# Side-chain substitutions in a minibinder against arsenate reductase

The starting design is an 84-residue minibinder that lays a helix and the edge of a β-sheet against arsenate reductase from Pseudomonadota. All structures and outcomes here are computed predictions, and binding has not been measured.

Target sequence: MTELVKIYHNPACGTSRNTLALIRHAGFEPIVIEYLQTPPSKDELIQLIKDSNLTVREAIRKNVDPYKDLEIEQDHWTDEQLIDFMVQYPILIIAHL

Starting design: MYKNLKPYKTREVILSPSAAFDLLVSMFAFFFNSGFTLEVYEADDGDYEVFVFTAEKGNIIYEVIVKELDDGNKKVTIIIFKKQ

Here is the predicted structure of the unmutated complex.
């Protein structure tokens, strides 16, 4: 009965790898979703953000390289520009959206 | 991350890595055997990456946030929400 444990997993991230190892050590085989390999389309992302009652900025992951490289913290980006960044760099999307 | 819900109860503890591991294993077993649906993901807490798991059953949601501190210990925050 492993279907009740789900992990949104990024194998390139040490925290994600350690967490998956912890779950397996505890005796569970989770459903592993590699969310970076199956990112949403632009329309799907817009709908996901809307359904979550989050602002676009609240749906952006900050502790990742594209956030710094694109200077996403600057306040001159429109919501549509930010969504375009998230589609191009899915690591920017919070994992549990 | 449940912005539209008011927390019913919050508990916080700082534990050694081994004690945090034991707690998390015990909580996973309890929630799984109690019929909760568990999801696990990473998230941001300021500049820190954190591990989060949620356990949901009916109108009750547990959110467990695990943050590694600079000294290697873990801060485990357990937040209970009730849906209306």
């Amino acid at each position: 009965m492993t279907e009740l444990v789900k992990i949104y997993h990024n194998p390139a991230c040490g925290t994600s790898r350690n967490t998956l190892a912890l779950i397996r050590h505890a005796g569970f085989e989770p459903i592993v979703i590699e969310y970076l390999q199956t990112p949403p389309s632009k329309d799907e992302l817009i709908q996901l953000i809307k359904d979550s009652n989050l602002t676009v900025r609240e749906a952006i992951r900050k502790n990742v390289d594209p956030y710094k490289d694109l200077e996403i913290e600057q306040d001159h980006w429109t919501d549509e520009q930010l969504i375009d960044f998230m589609v191009q760099y899915p690591i920017l999307i919070i994992a549990h959206l | 991350m449940y912005k539209n819900l008011k927390p019913y109860k919050t508990r916080e503890v700082i534990l050694s890595p081994s004690a945090a591991f034991d707690l998390l294993v015990s909580m996973f077993a309890f929630f799984f055997n109690s019929g909760f649906t568990l999801e696990v993901y990473e998230a941001d807490d300021g500049d820190y990456e954190v591990f989060v798991f949620t356990a949901e059953k009916g109108n009750i949601i547990y959110e467990v946030i695990v943050k590694e501190l600079d000294d290697g210990n873990k801060k485990v925050t357990i937040i209970i929400f009730k849906k209306q």

Binder strand 2 pairs with a target strand through backbone hydrogen bonds from Leu38 and Val40 to target Leu4, Lys6 and Tyr8. Binder helix 1 covers a mostly nonpolar patch formed by target Leu22, Ile23, His25, Ala26 and Phe28. Salt bridges link binder Glu39 to target Lys6, and binder Glu42, Asp44 and Glu49 to target Arg61. Each step modifies the baseline, the best binder so far, and is compared with it.

## 1. Phe28Ala + Val40Tyr + Ala43Trp + Asp47Leu

This combination ranks worse than the starting design and cannot be placed reliably on the target. Binder Phe28 and Val40 both originally touch target Ile23, so shrinking one and enlarging the other may spoil that fit, although no substitution is isolated.

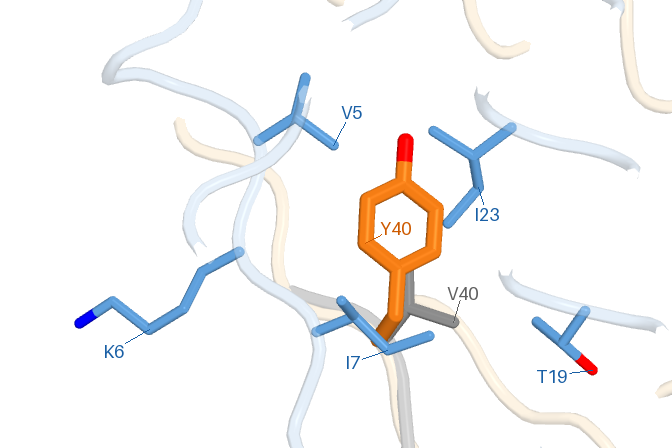
Val40Tyr, overlaid on the earlier pose near target Ile7 and Ile23, with the old side chain gray, the new one orange and target residues blue. Throughout, dashed lines are the polar contacts of just the one model drawn; some don't hold up in repeat predictions, and the text doesn't count them.

## 2. Glu39Met

Glu39Met is expected to hurt. The glutamate on binder strand 2 forms a salt bridge with target Lys6, which neutral methionine cannot replace. The variant has no dependable pose, suggesting that the charge pair helps align the strands.

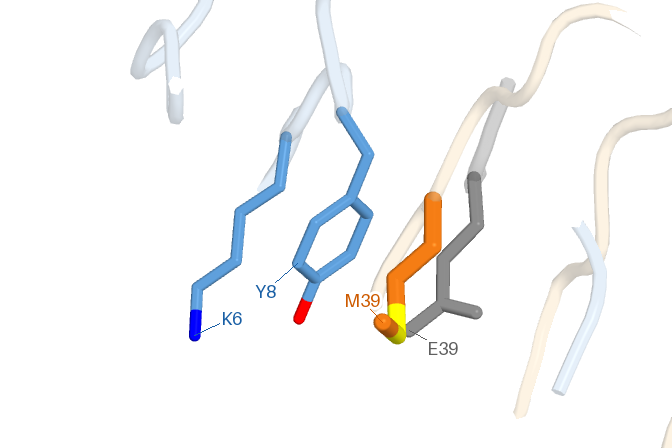
Glu39Met beside target Lys6 and Tyr8.

## 3. Phe28Trp

With Phe28Trp, the design ranks lower. The phenylalanine on binder helix 1 rests against target Ile23 and Phe28, whereas the tryptophan variant's placement is uncertain. The larger indole ring may not fit this space.

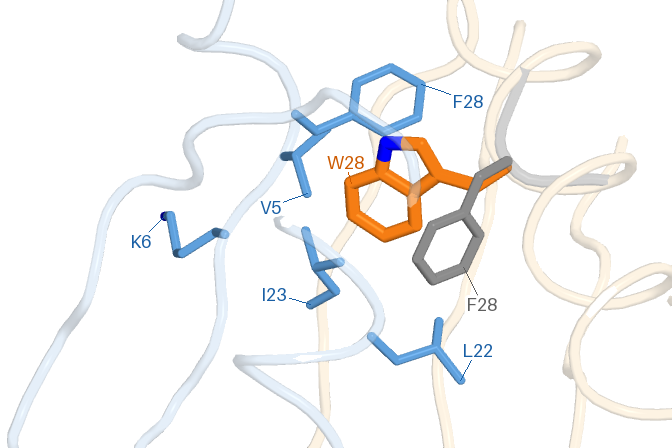
Phe28Trp, overlaid on the earlier pose near target Leu22, Ile23 and Phe28.

## 4. Leu24Val + Phe28Trp + Glu42Ala + Phe51His

These substitutions are predicted to destabilize the complex, and no reliable pose emerges. Besides repeating the unfavorable tryptophan, they remove the carboxylate that engages target Tyr35 and Arg61 and alter side chains lying on target Leu22 and Thr19. Their effects cannot be separated.

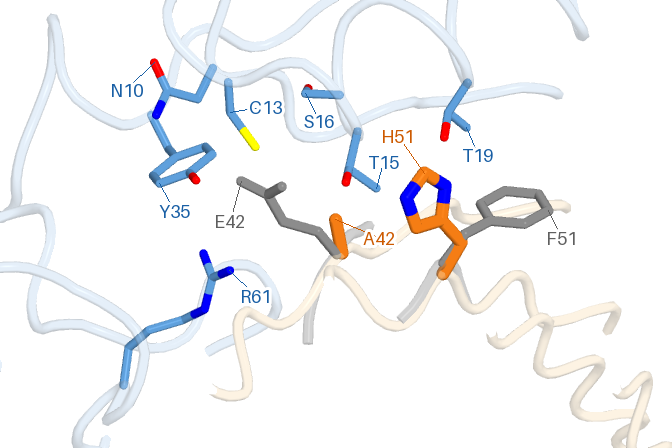
Glu42Ala + Phe51His, overlaid on the earlier pose near target Thr19, Tyr35 and Arg61.

## 5. Ala29Arg + Asp44Glu

Ala29Arg + Asp44Glu ranks far better and becomes the baseline. On binder helix 1, Ala29 only grazes target Phe28, while Arg29 lies against target Ala26 and Phe28 and hydrogen-bonds to the backbone of target His25 and Ala26, plausibly capping that helix. On strand 2, Glu44 loses the aspartate's salt bridge to target Arg61, but keeps its bonds to the backbone of target Lys62 and Asn63 and adds packing against Lys62. Either substitution, or both, could account for the gain.

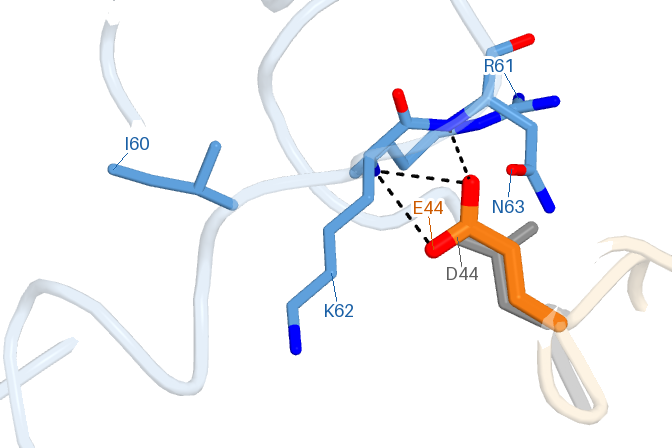
Asp44Glu beside target Arg61, Lys62 and Asn63.

## 6. Val40Ala

Val40Ala leaves the ranking about level and is not adopted. Alanine gives up contact with target Ile23 but still touches target Ile7 and preserves the strand pairing. The backbone appears to matter more here than valine's extra methyl groups.

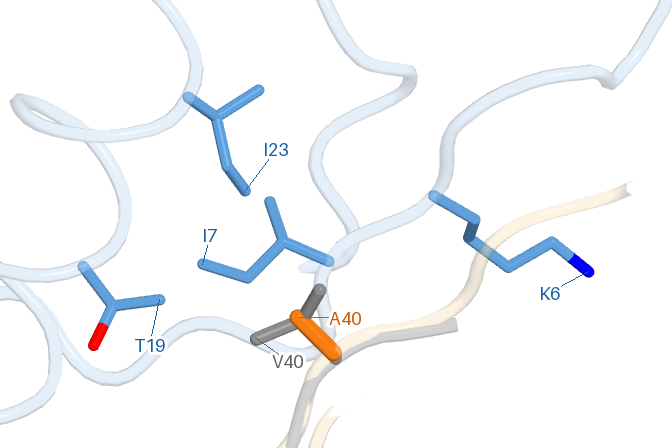
Val40Ala near target Lys6, Ile7 and Ile23.

## 7. Leu38Trp + Glu44Val

The modelled interaction gets far weaker with this pair, and the binder's position becomes uncertain. Binder Leu38 sits against target Val5 within the strand pairing, where tryptophan may be too bulky. Valine also lacks the polar group with which binder Glu44 holds the backbone of target Lys62 and Asn63.

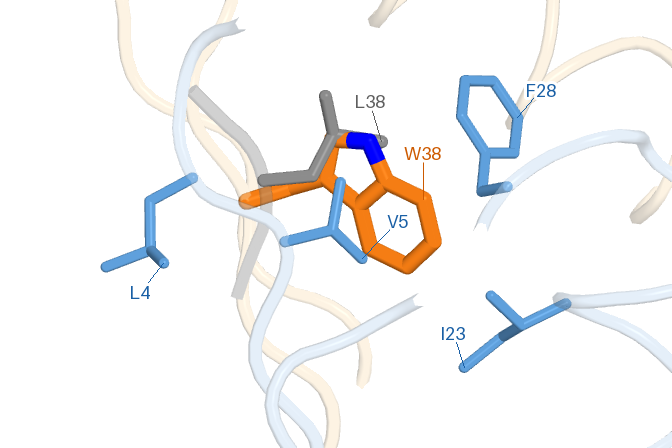
Leu38Trp near target Leu4, Val5, Ile23 and Phe28.

## 8. Phe28Ile

Phe28Ile is expected to help and is carried forward. In the baseline, the binder's phenylalanine contacts target Leu22 and Ile23, whereas isoleucine meets target Ile23, Ala26 and Phe28. Given the poorer result with tryptophan, a compact, branched side chain seems to suit this nonpolar patch.

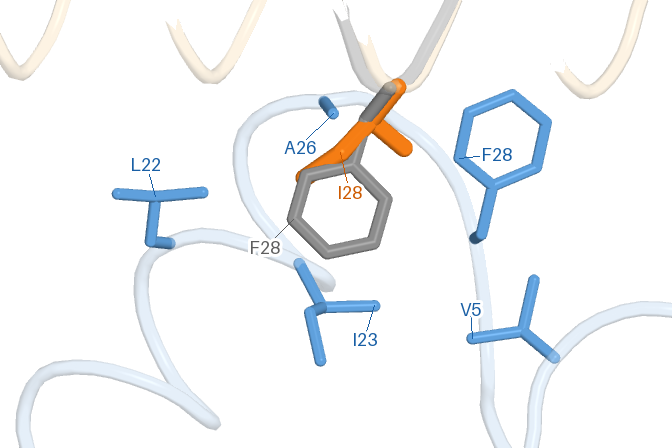
Phe28Ile among target Leu22, Ile23, Ala26 and Phe28.

## 9. Glu49Leu

Glu49Leu ranks worse. The glutamate on binder strand 3 makes a salt bridge with target Arg61 and a hydrogen bond with target Asn63, while leucine merely brushes target Cys13. A new hydrogen bond from binder Glu42 to target Tyr35 apparently does not compensate.

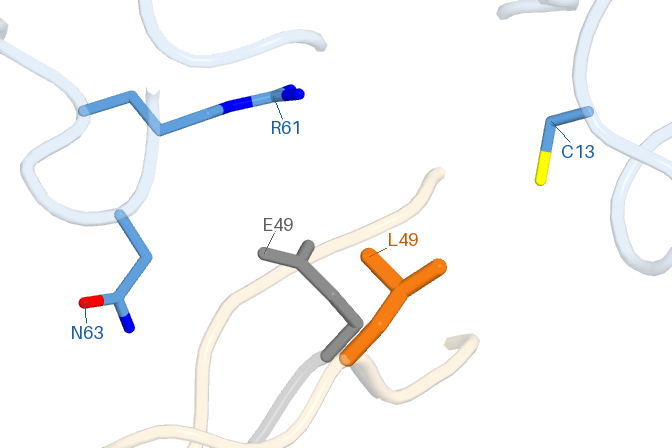
Glu49Leu near target Cys13, Arg61 and Asn63.

## 10. Arg29Tyr

Arg29Tyr is predicted to destabilize the complex greatly. Tyrosine loses the hydrogen bonds to the backbone of target His25 and Ala26 and hardly reaches target Ala26 and Phe28. A rigid ring probably cannot present a donor to the helix end as flexible arginine does.

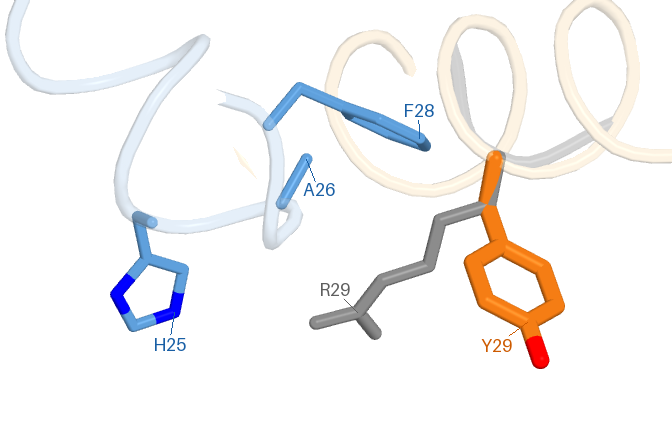
Arg29Tyr beside target His25, Ala26 and Phe28.

## 11. Phe32Val

With Phe32Val the modelled interaction gets stronger, and the substitution joins the baseline. Valine retains the contacts with target Leu4 and Phe28, and binder Ile28 now also reaches target Leu22. The smaller side chain may let helix 1 settle more snugly.

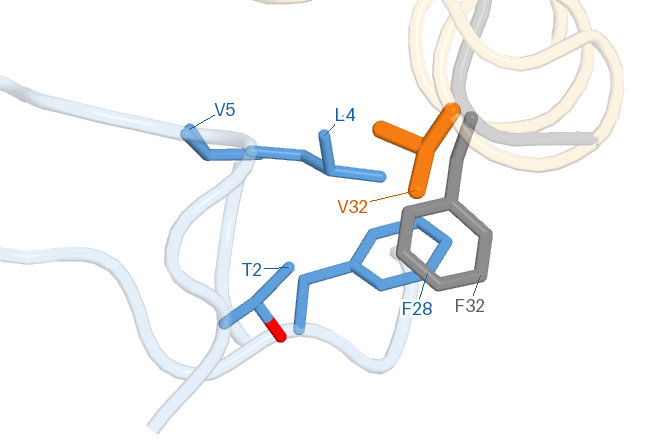
Phe32Val near target Leu4, Val5 and Phe28.

## 12. Glu44Asp + Gly46Lys

This pair ranks lower. The shorter Asp44 still bonds to the backbone of target Lys62, but loses its hydrogen bonds to target Asn63 and its packing against target Arg61. In the adjoining binder loop, Lys46 lacks glycine's backbone hydrogen bond to that same asparagine, so both substitutions may loosen the hold on it.

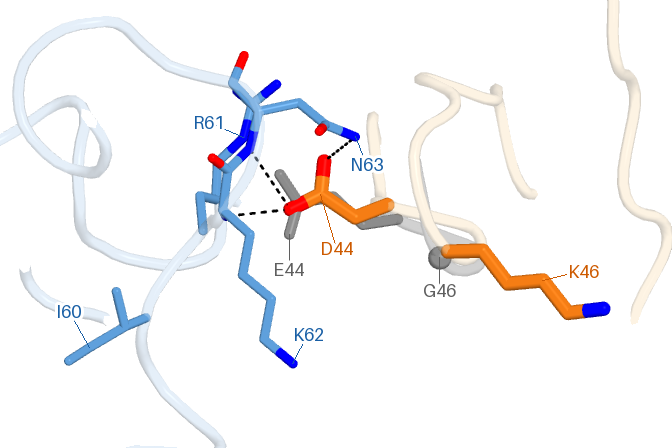
Glu44Asp + Gly46Lys beside target Arg61, Lys62 and Asn63.

## 13. Glu39Lys + Tyr41Ser

Together, these strand 2 substitutions are expected to hurt badly. Binder Lys39 touches target Tyr8 but replaces the salt bridge to target Lys6 with a like charge. Binder Ser41 still contacts target Tyr8 and His96 and adds Ala95, though it offers less surface than tyrosine. Charge reversal is a plausible cause, consistent with step 2, but is not isolated.

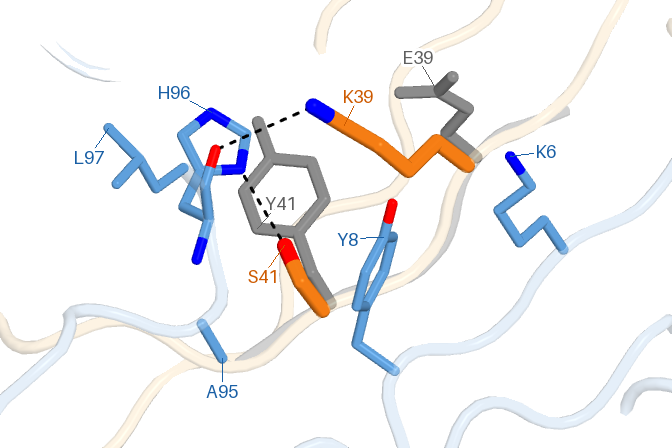
Glu39Lys + Tyr41Ser near target Lys6, Tyr8 and His96.

## 14. Val25Pro + Ile28Arg + Glu39Ala + Glu42Leu

The combined variant ranks far worse and has no trustworthy pose. Proline may distort helix 1, and arginine brings a charge to the nonpolar patch around target Leu22 and Ile23. The other substitutions remove acidic partners of target Lys6 and Arg61.

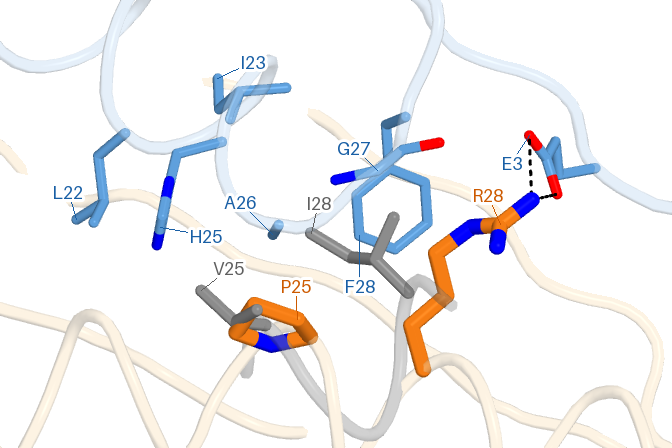
Val25Pro + Ile28Arg near target Leu22, Ile23, Ala26 and Phe28.

## 15. Val25Phe + Glu42Gln

Val25Phe + Glu42Gln weakens the modelled interaction. Binder Phe25 covers target Leu22, His25 and Ala26, as valine does, while neutral Gln42 forfeits the salt bridge to target Arg61. Binder Arg29 also loses its bond to target His25, and binder Val40 its contact with target Ile23, perhaps because the larger ring shifts the binder.

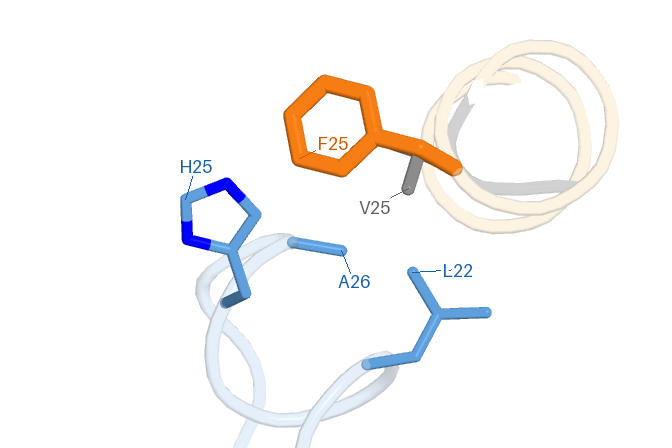
Val25Phe beside target Leu22, His25 and Ala26.

## 16. Glu42Gly + Phe51Leu

The design ranks lower with this pair. Glycine removes a salt bridge to target Arg61 and may make strand 2 more flexible. On strand 3, Leu51 touches only target Thr19, whereas phenylalanine also covers target Thr15 and Ser16. Either loss could contribute.

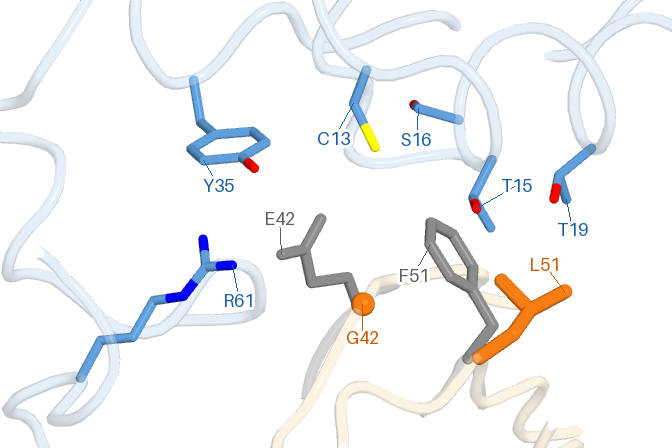
Glu42Gly + Phe51Leu near target Thr15, Ser16, Thr19 and Arg61.

## 17. Thr37Glu

Thr37Glu is predicted to be roughly neutral, and the baseline stands. Both side chains at this strand 2 position only skim target Leu4. Binder Arg29 gains contact with target Phe28, without evident benefit.

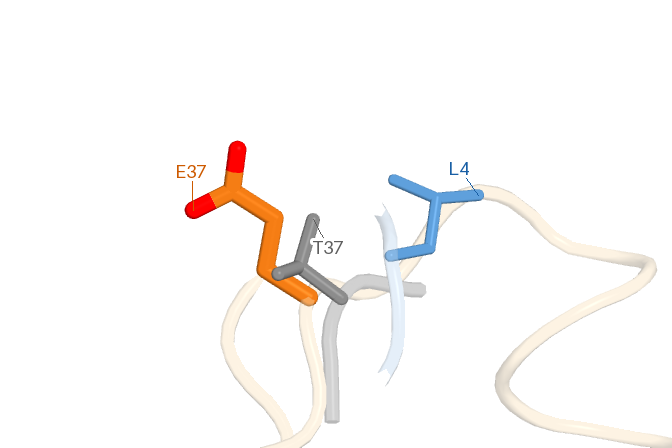
Thr37Glu beside target Leu4.

## 18. Thr37Glu + Val40Ala + Asp47Asn + Phe51Met

This set is predicted to stabilize the complex, and all four substitutions are kept. Binder Met51 lies against target Asn18, Thr19 and Leu22, where phenylalanine meets Thr15, Ser16 and Thr19. Binder Lys3, Arg29 and Val32 gain packing against target Leu54, Phe28 and Val5, respectively. The losses include the backbone bond from binder position 47 to target Asn63 and the salt bridge from binder Glu49 to target Arg61.

Thr37Glu and Val40Ala are each about neutral alone, which points toward the flexible methionine, Asn47 or a joint effect.

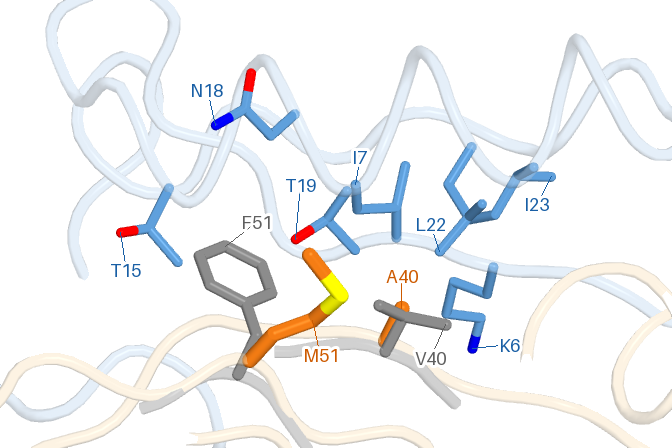
Val40Ala + Phe51Met near target Ile7, Asn18, Thr19 and Leu22.

## 19. Glu37Arg + Glu42Val + Ala43Gly + Ile79Thr

This variant ranks worse. Binder Val42 touches target Thr15 and Ser16 but cannot reproduce glutamate's bonds to target Tyr35 and Arg61, and binder Glu39 loses a hydrogen bond to target His96. The other substituted positions have little or no target contact, making position 42 a likely contributor, although effects on the binder's fold remain possible.

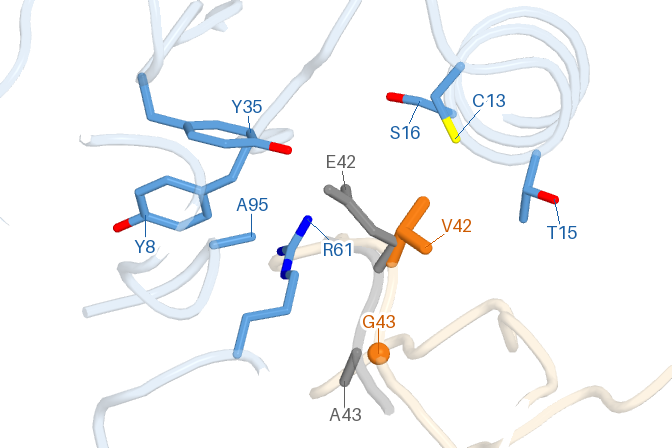
Glu42Val + Ala43Gly near target Thr15, Ser16, Tyr35 and Arg61.

## The final design and what the target favors

The best design comes from step 18 and ranks far better than the start, with a confidently predicted interface. It carries Phe28Ile + Ala29Arg + Phe32Val + Thr37Glu + Val40Ala + Asp44Glu + Asp47Asn + Phe51Met.

Final design: MYKNLKPYKTREVILSPSAAFDLLVSMIRFFVNSGFELEAYEAEDGNYEVMVFTAEKGNIIYEVIVKELDDGNKKVTIIIFKKQ

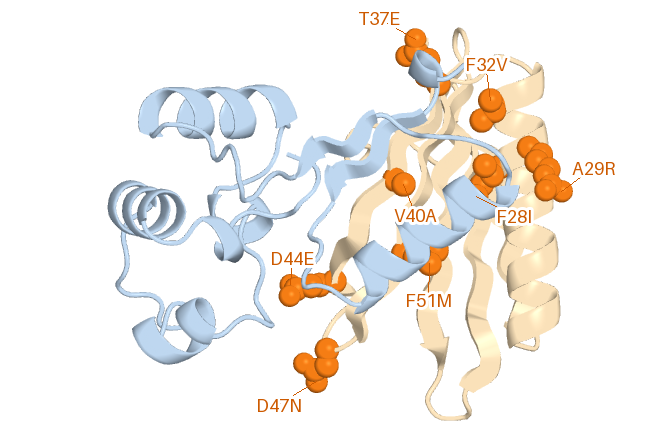
The final complex, with the target pale blue, the binder pale orange and side chains that differ from the start shown as orange spheres.

On binder helix 1, the predictions favor compact nonpolar side chains, Ile28 and Val32, against the patch around target Phe28, with Arg29 bonding to the end of the target helix. On strand 2 they favor backbone pairing through Leu38 and a small residue, valine or alanine, at position 40. Methionine at binder position 51 fits beside target Thr19 and Leu22, although its own contribution is unresolved.

The preferred polar contacts come from glutamates: binder Glu39 with target Lys6, Glu42 with target Tyr35 and Arg61, and Glu44, alongside binder Gly46, with the target loop around Asn63. Glutamate also outranks leucine at binder position 49.

The predictions disfavor tryptophan at binder position 28, tyrosine at 29 and loss of the acid at 39. Variants that replace Glu42, put proline in helix 1 or add large rings at binder positions 25, 38 or 40 also rank lower, though that evidence comes only from combined substitutions.